Client: A glutamate ringed by a binder's aromatic and aliphatic side chains marks this site on alkylhydroperoxidase from Rhodobacterales.

The target is: MSADEPEHSSAHTDVRPPLDGTSLDEAAVHARLGAIFPDGVPNIYRMMLRNPRVMAGLVAMKEYLAGGELTETERCLVALEVANYCECSYCIVALSHYSVHDLGVPDAVVDAAAKGELPGEARLDLVVGATRALLASRGKLGRAELASYQDRGLSFAQILEIIGVIGEYTVATFSANLDRTRIDPEYRLG

The starting minibinder is: MSGRLRRKKREARRLLRALFREFGFSEELQADLMKAADRLFDSVGSRHETAEAFARAKLRRVYII

Predicted structure:
């Protein structure tokens, strides 16, 4: 196993999802998700595969946001805030599980976020607070309020990233709530 | 950073590059994700038992978070 993997595939295009270049058939999208989740594709994604175009778009958005300026912990807390705002227990439980097990986020921080409380760390509180303000106002932050976030170190580009996560997790939370998606047993055990 | 941890980081980076290429990520996205992975490794890399565990967790987070 070598770090010199072939580089013949050039998918260098900002507008195409990583699954593009193939047909949007359900089997191809399912195979990609299976490779990402070898121990089982999460129930929400199994359900969302009933519309492969929506699933592919969500995957693409996640991939581009993952390369952004917000840290993974920060994006996770934005997602948890959206999940609380939309009252999506599936997303709260899933996000809490992966935050602890994959990110090593302290239990107290995850617990606070899952209950819709502030994490208690200045930077994380800033990110969560901005998310709440964006959700409550539907993006209509006052000029002084916006300036205050930027003065405290949350750049306009980072605020746009927060909005991106809000959009992504609105799709996820609405879908799980609509379907009443059953929580995967793995998430309750740990 | 200890020599064992440095070797673990090198192996994790190699595994992540292979995974990112397998999934057809653009070179630009791979570079961005690798920068994020480097920062995460410096913070919590010692918590994962193996380089592969870290790399797999990082890949999963792209699609969960």
């Amino acid at each position: 196993m070598s770090a010199d993997e072939p580089e013949h595939s050039s998918a260098h295009t900002d507008v195409r999802p990583p699954l593009d270049g193939t047909s949007l058939d359900e089997a191809a999208v399912h195979a990609r998700l299976g490779a990402i989740f070898p121990d089982g594709v999460p129930n929400i994604y199994r359900m969302m595969l009933r519309n492969p175009r929506v699933m592919a778009g969500l995957v693409a958005m996640k991939e581009y946001l993952a390369g952004g300026e917000l840290t993974e912990t920060e994006r996770c807390l934005v997602a948890l805030e959206v999940a609380n705002y939309c009252e999506c227990s599936y997303c709260i439980v899933a996000l809490s599980h992966y935050s602890v097990h994959d990110l090593g986020v302290p239990d107290a921080v995850v617990d606070a976020a899952a209950k819709g409380e502030l994490p208690g760390e200045a930077r994380l509180d800033l990110v969560v607070g901005a998310t709440r303000a964006l959700l409550a106002s539907r993006g209509k932050l006052g000029r002084a309020e916006l300036a205050s976030y930027q003065d405290r170190g949350l750049s306009f580009a980072q605020i746009l990233e927060i909005i991106g996560v809000i959009g992504e997790y609105t799709v996820a939370t609405f879908s799980a709530n609509l379907d009443r998606t059953r929580i995967d047993p793995e998430y309750r055990l740990g | 950073m200890s020599g064992r941890l440095r070797r673990k980081k090198r192996e994790a980076r190699r595994l992540l590059r292979a995974l990112f290429r397998e999934f057809g990520f653009s070179e630009e996205l791979q570079a961005d994700l690798m920068k994020a992975a480097d920062r995460l490794f410096d913070s919590v890399g010692s918590r994962h038992e193996t380089a592969e565990a870290f790399a797999r967790a990082k890949l999963r987070r792209v699609y969960i978070i």

Consultant: That is target E63, which touches binder F25, L29 and V62 and hydrogen-bonds with binder Y63. All structures and binding changes here come from a model's assessment of each variant's predicted interface, not from measurement. Each round mutates the template, meaning the best binder so far.

Client: What does L29K do?

Consultant: It is predicted to destabilize the complex. The leucine, in binder helix 2, rests against target E63. The lysine variant has no reliable placement, so whether its charge reaches that glutamate is unknown.

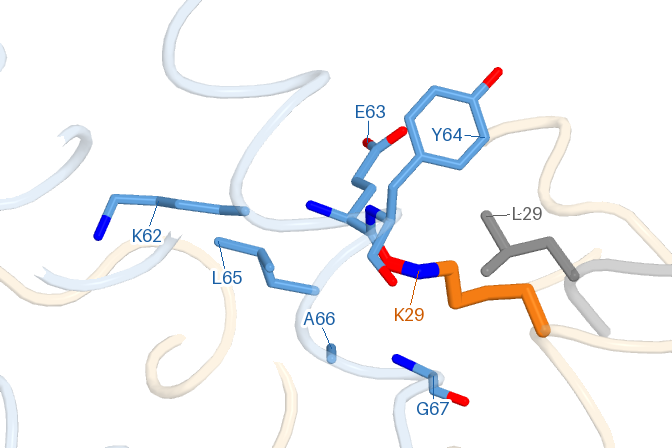
L29K, with the old side chain gray, the new one orange, and target residues including E63 and Y64 blue. Here and below, any dashes link polar atoms that lie close in one sampled model; the discussion ignores those that don't recur across predictions.

Client: And A18R?

Consultant: Predicted stability is about the same, so the template stays. The alanine in helix 1 has no lasting target contact, and the variant's position is too uncertain to assign the arginine one.

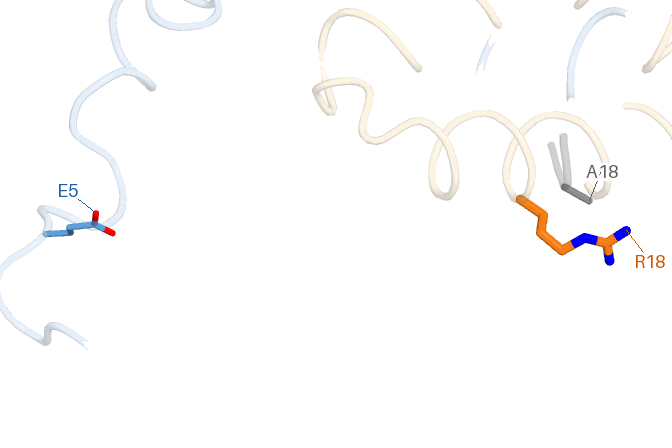
A18R with target E5.

Client: What about A18R+E28S?

Consultant: The pair is predicted to be roughly neutral. Neither position holds the target before or after. Elsewhere, binder R61 replaces R60 as the salt-bridge partner of target D102, among other small shifts that bring no net gain.

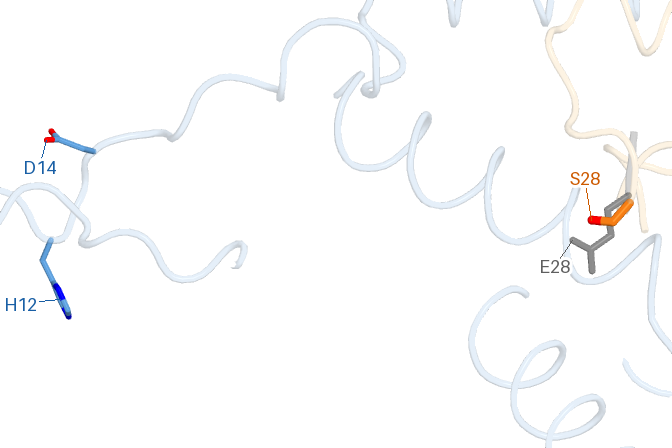
E28S with target H12 and D14.

Client: How does R21F+E27M fare?

Consultant: It leaves the complex about as stable in the prediction. Charged residues in helices 1 and 2 become hydrophobic, but neither settles against the target, so there is probably little new burial to reward.

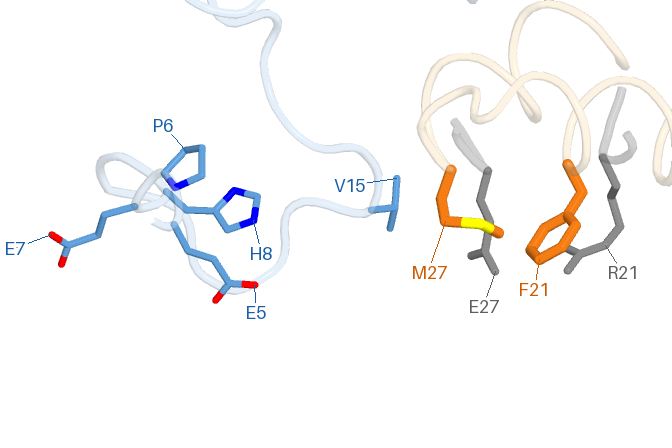
R21F+E27M with target E5, P6, E7, H8 and V15.

Client: And R14A+A18N?

Consultant: No appreciable change is predicted. Both helix 1 positions remain without a steady partner. Binder R61 gains a salt bridge to target D102 while binder A57 loses touch with it.

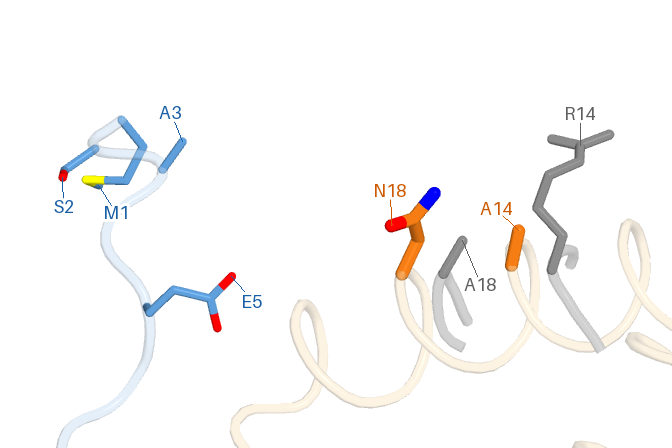
R14A+A18N with target M1, S2, A3 and E5.

Client: What comes of R14K+L29R?

Consultant: It is predicted neither to stabilize nor to destabilize the complex. The variant cannot be placed with confidence, so what replaces the leucine's contact with target E63 is unclear, as is why this pair fares differently from L29K.

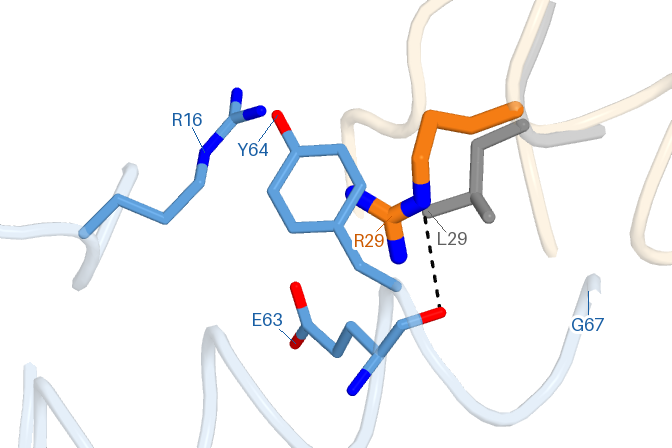
L29R with target R16, E63, Y64 and G67.

Client: What about D32E+V62T?

Consultant: Together they are predicted to destabilize the complex. Binder D32 lies against target G67, and binder V62, in helix 3, against target E63 and A66. Threonine may put a hydroxyl where a methyl fits better, but the new arrangement is uncertain, and neither mutation can be blamed alone.

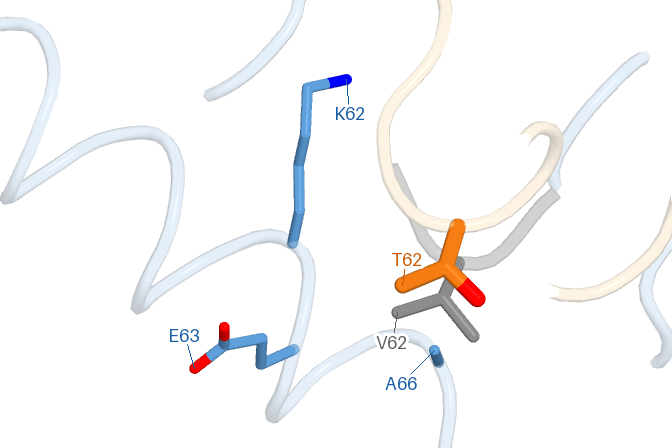
V62T with target K62, E63 and A66.

Client: How does H48Y+I65T turn out?

Consultant: This round is predicted to stabilize the complex greatly, and it becomes the template. Binder H48, in a loop, only grazes target H101 and D102, and the tyrosine has no steady contact here. At the binder's tip, I65 touches target R75, C76 and L103, while the smaller, more polar threonine keeps only L103.

The binder also shifts, bringing its L29 against target Y64 and its I64 against target D102, while its R47 loses a hydrogen bond to the backbone of target G104. That repositioning may matter, but the contacts neither explain so large a gain nor single out one mutation.

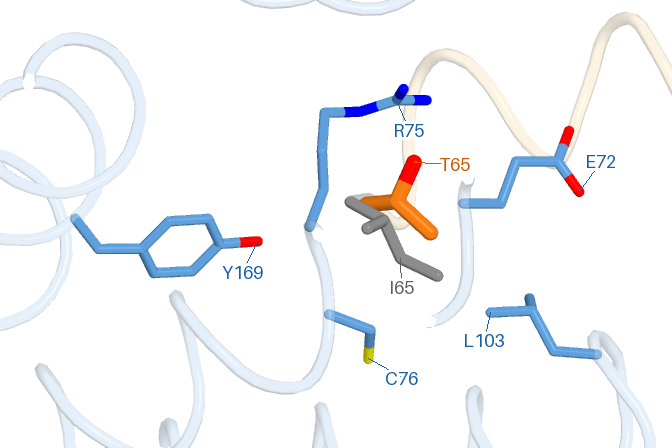
I65T with target E72, R75, C76, L103 and Y169.

Client: What does A36H do on that template?

Consultant: It is predicted to destabilize the complex severely and is dropped. The alanine in helix 2 just brushes target A66. A bulkier ring may be hard to accommodate among this template's side chains, though there is no dependable structure to show it.

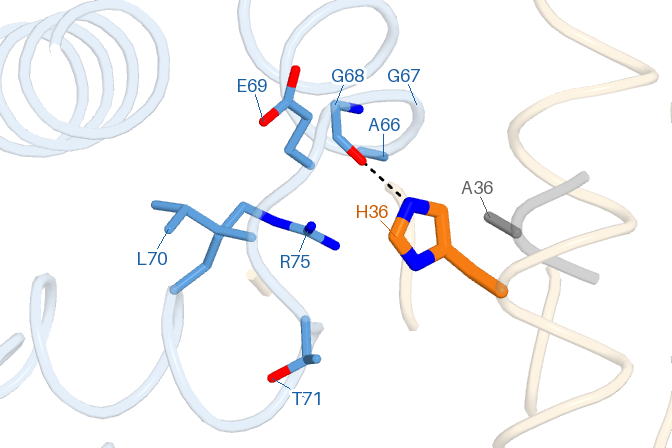
A36H with target A66 through T71 and R75.

Client: And R61V?

Consultant: Strong destabilization is predicted, so the template stands. Binder R61 forms a salt bridge with target E72, touches L103 and hydrogen-bonds to the backbone of D102. The valine variant has no trustworthy placement. Its branched side chain may suit helix 3 poorly, so the result does not establish that the arginine's contacts are needed.

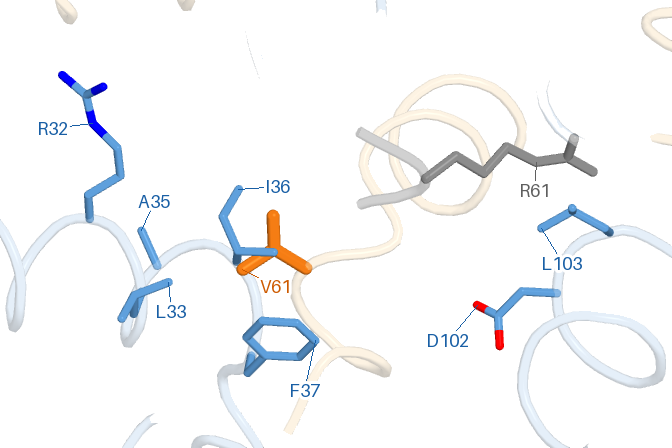
R61V laid onto the earlier design's pose, with target residues including I36, F37, D102 and L103.

Client: What about R61S?

Consultant: Serine is predicted to stabilize the complex and is carried forward. It only skims target E72 and L103, giving up the salt bridge and the backbone hydrogen bond. Binder L40 now settles against those same target residues, and binder F23 against target A35, although binder Y63, I64 and T65 each lose some packing. Plausibly, a small, unbranched residue lets helix 2 move in where arginine or valine does not.

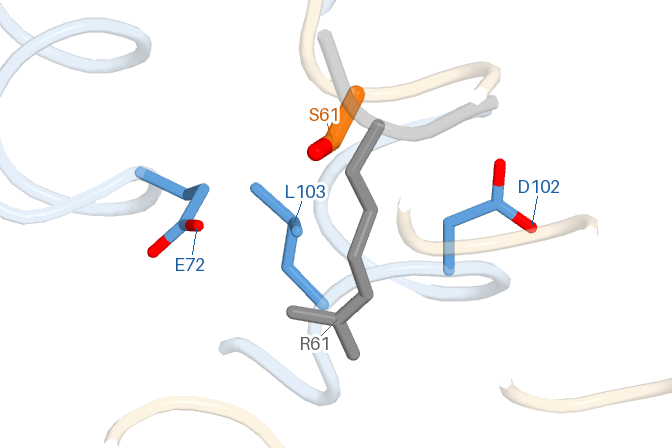
R61S with target E72, D102 and L103.

Client: What happens with R47Q?

Consultant: Predicted stability hardly moves, and the arginine stays. At the end of helix 2 it lightly touches target V100 and G104, while glutamine grazes only G104. The charge seems to matter little at this edge.

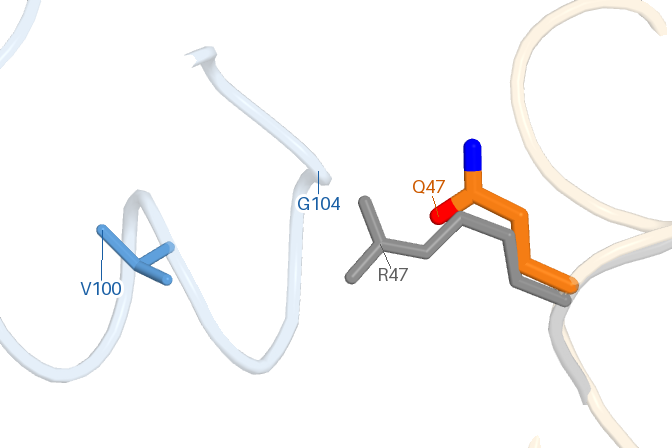
R47Q with target V100 and G104.

Client: And D32R+A36H?

Consultant: The pair is predicted to stabilize the complex and joins the template. Binder R32 keeps the aspartate's contact with target G67 and adds a hydrogen bond to its backbone. Binder H36 hydrogen-bonds to the backbone of target G68, whereas alanine only brushes target A66 and E72. Backbone carbonyls are often free where a helix ends, as the target's does here, which could suit these longer donors.

A36H alone is predicted to be strongly destabilizing on the earlier template, so context matters. The difference could come from D32R, R61S or both.

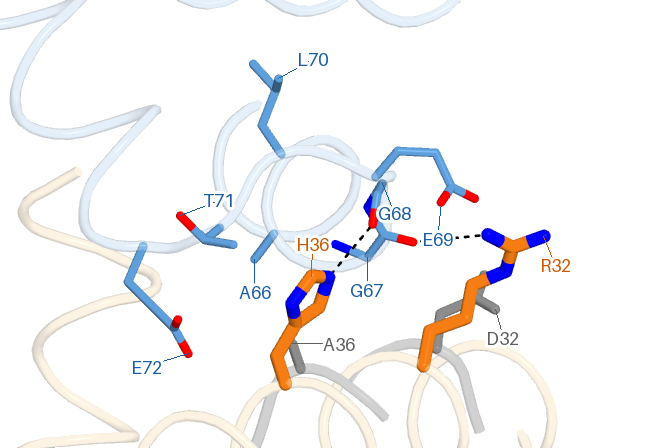
D32R+A36H with target A66 through E72.

Client: What does R56N do?

Consultant: The mutation is predicted to destabilize the complex and is not kept. From helix 3, binder R56 hydrogen-bonds to the backbone of target A35. Asparagine makes no lasting contact, probably because it is too short. Binder R60 also loses touch with target Y98, and binder S61 with target E72.

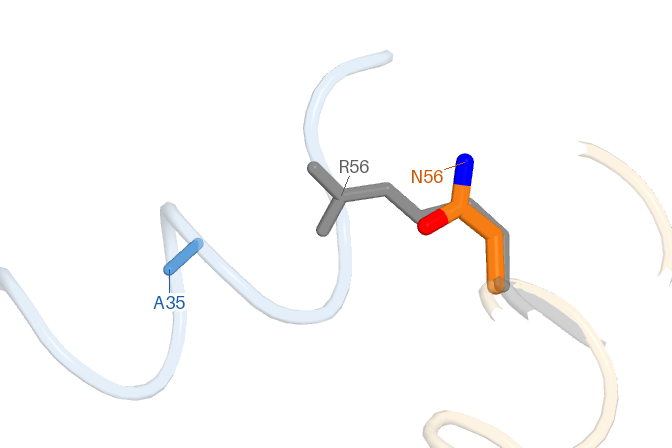
R56N with target A35.

Client: And R39N?

Consultant: The prediction is essentially unchanged, so the template stays. This helix 2 arginine scarcely reaches target T71, and asparagine finds no partner. Unlike at position 56, there seems to be little to lose.

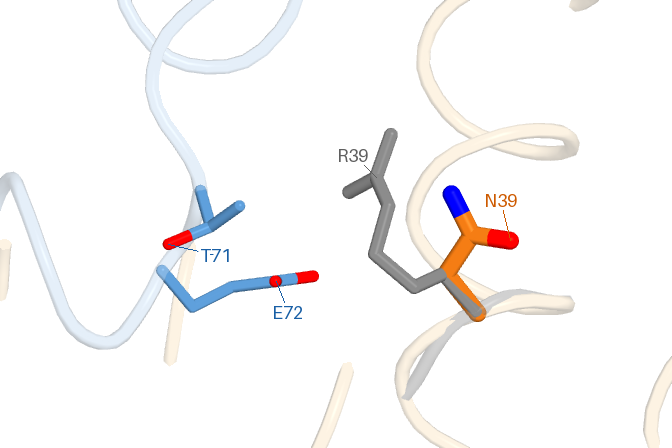
R39N with target T71 and E72.

Client: Which design is best overall?

Consultant: The one carrying D32R+A36H+H48Y+R61S+I65T, predicted to form a far more stable complex than the start, with a confidently modelled interface. In it, binder Y48 hydrogen-bonds to the backbone of target D102, and binder T65 to target R75.

Its sequence is: MSGRLRRKKREARRLLRALFREFGFSEELQARLMKHADRLFDSVGSRYETAEAFARAKLRSVYIT

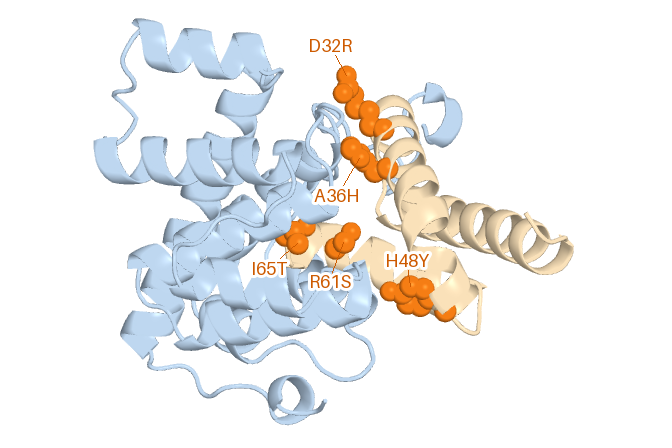
The whole final complex, with the target pale blue, the binder pale orange and side chains that differ from the start as orange spheres.

Client: So what does this target want from a binder?

Consultant: The predictions favor a hydrophobic center edged with hydrogen bonds to the target's backbone. Binder F23 covers target R32, A35 and I36. Binder Y63 meets target I36, V59 and E63, binder I64 meets target F37 and Y98, and binder L33 and V62 meet target A66. None of these is mutated alone, so the case for aromatic and aliphatic side chains there rests mainly on modelled contacts.

Around them, the predictions favor a long donor at binder position 56, arginine and histidine together at 32 and 36, and tyrosine and threonine together at 48 and 65. They also favor a small serine at 61, with binder L40 against target E72 and L103. Binder K58 and R60 supply salt bridges to target E72 and D102, respectively.

They disfavor L29K, R61V, R56N, the D32E+V62T pair, and A36H without its later companions. The mutations at binder positions 14, 18, 21, 27, 28, 39 and 47, which engage the target little, offer no predicted gain.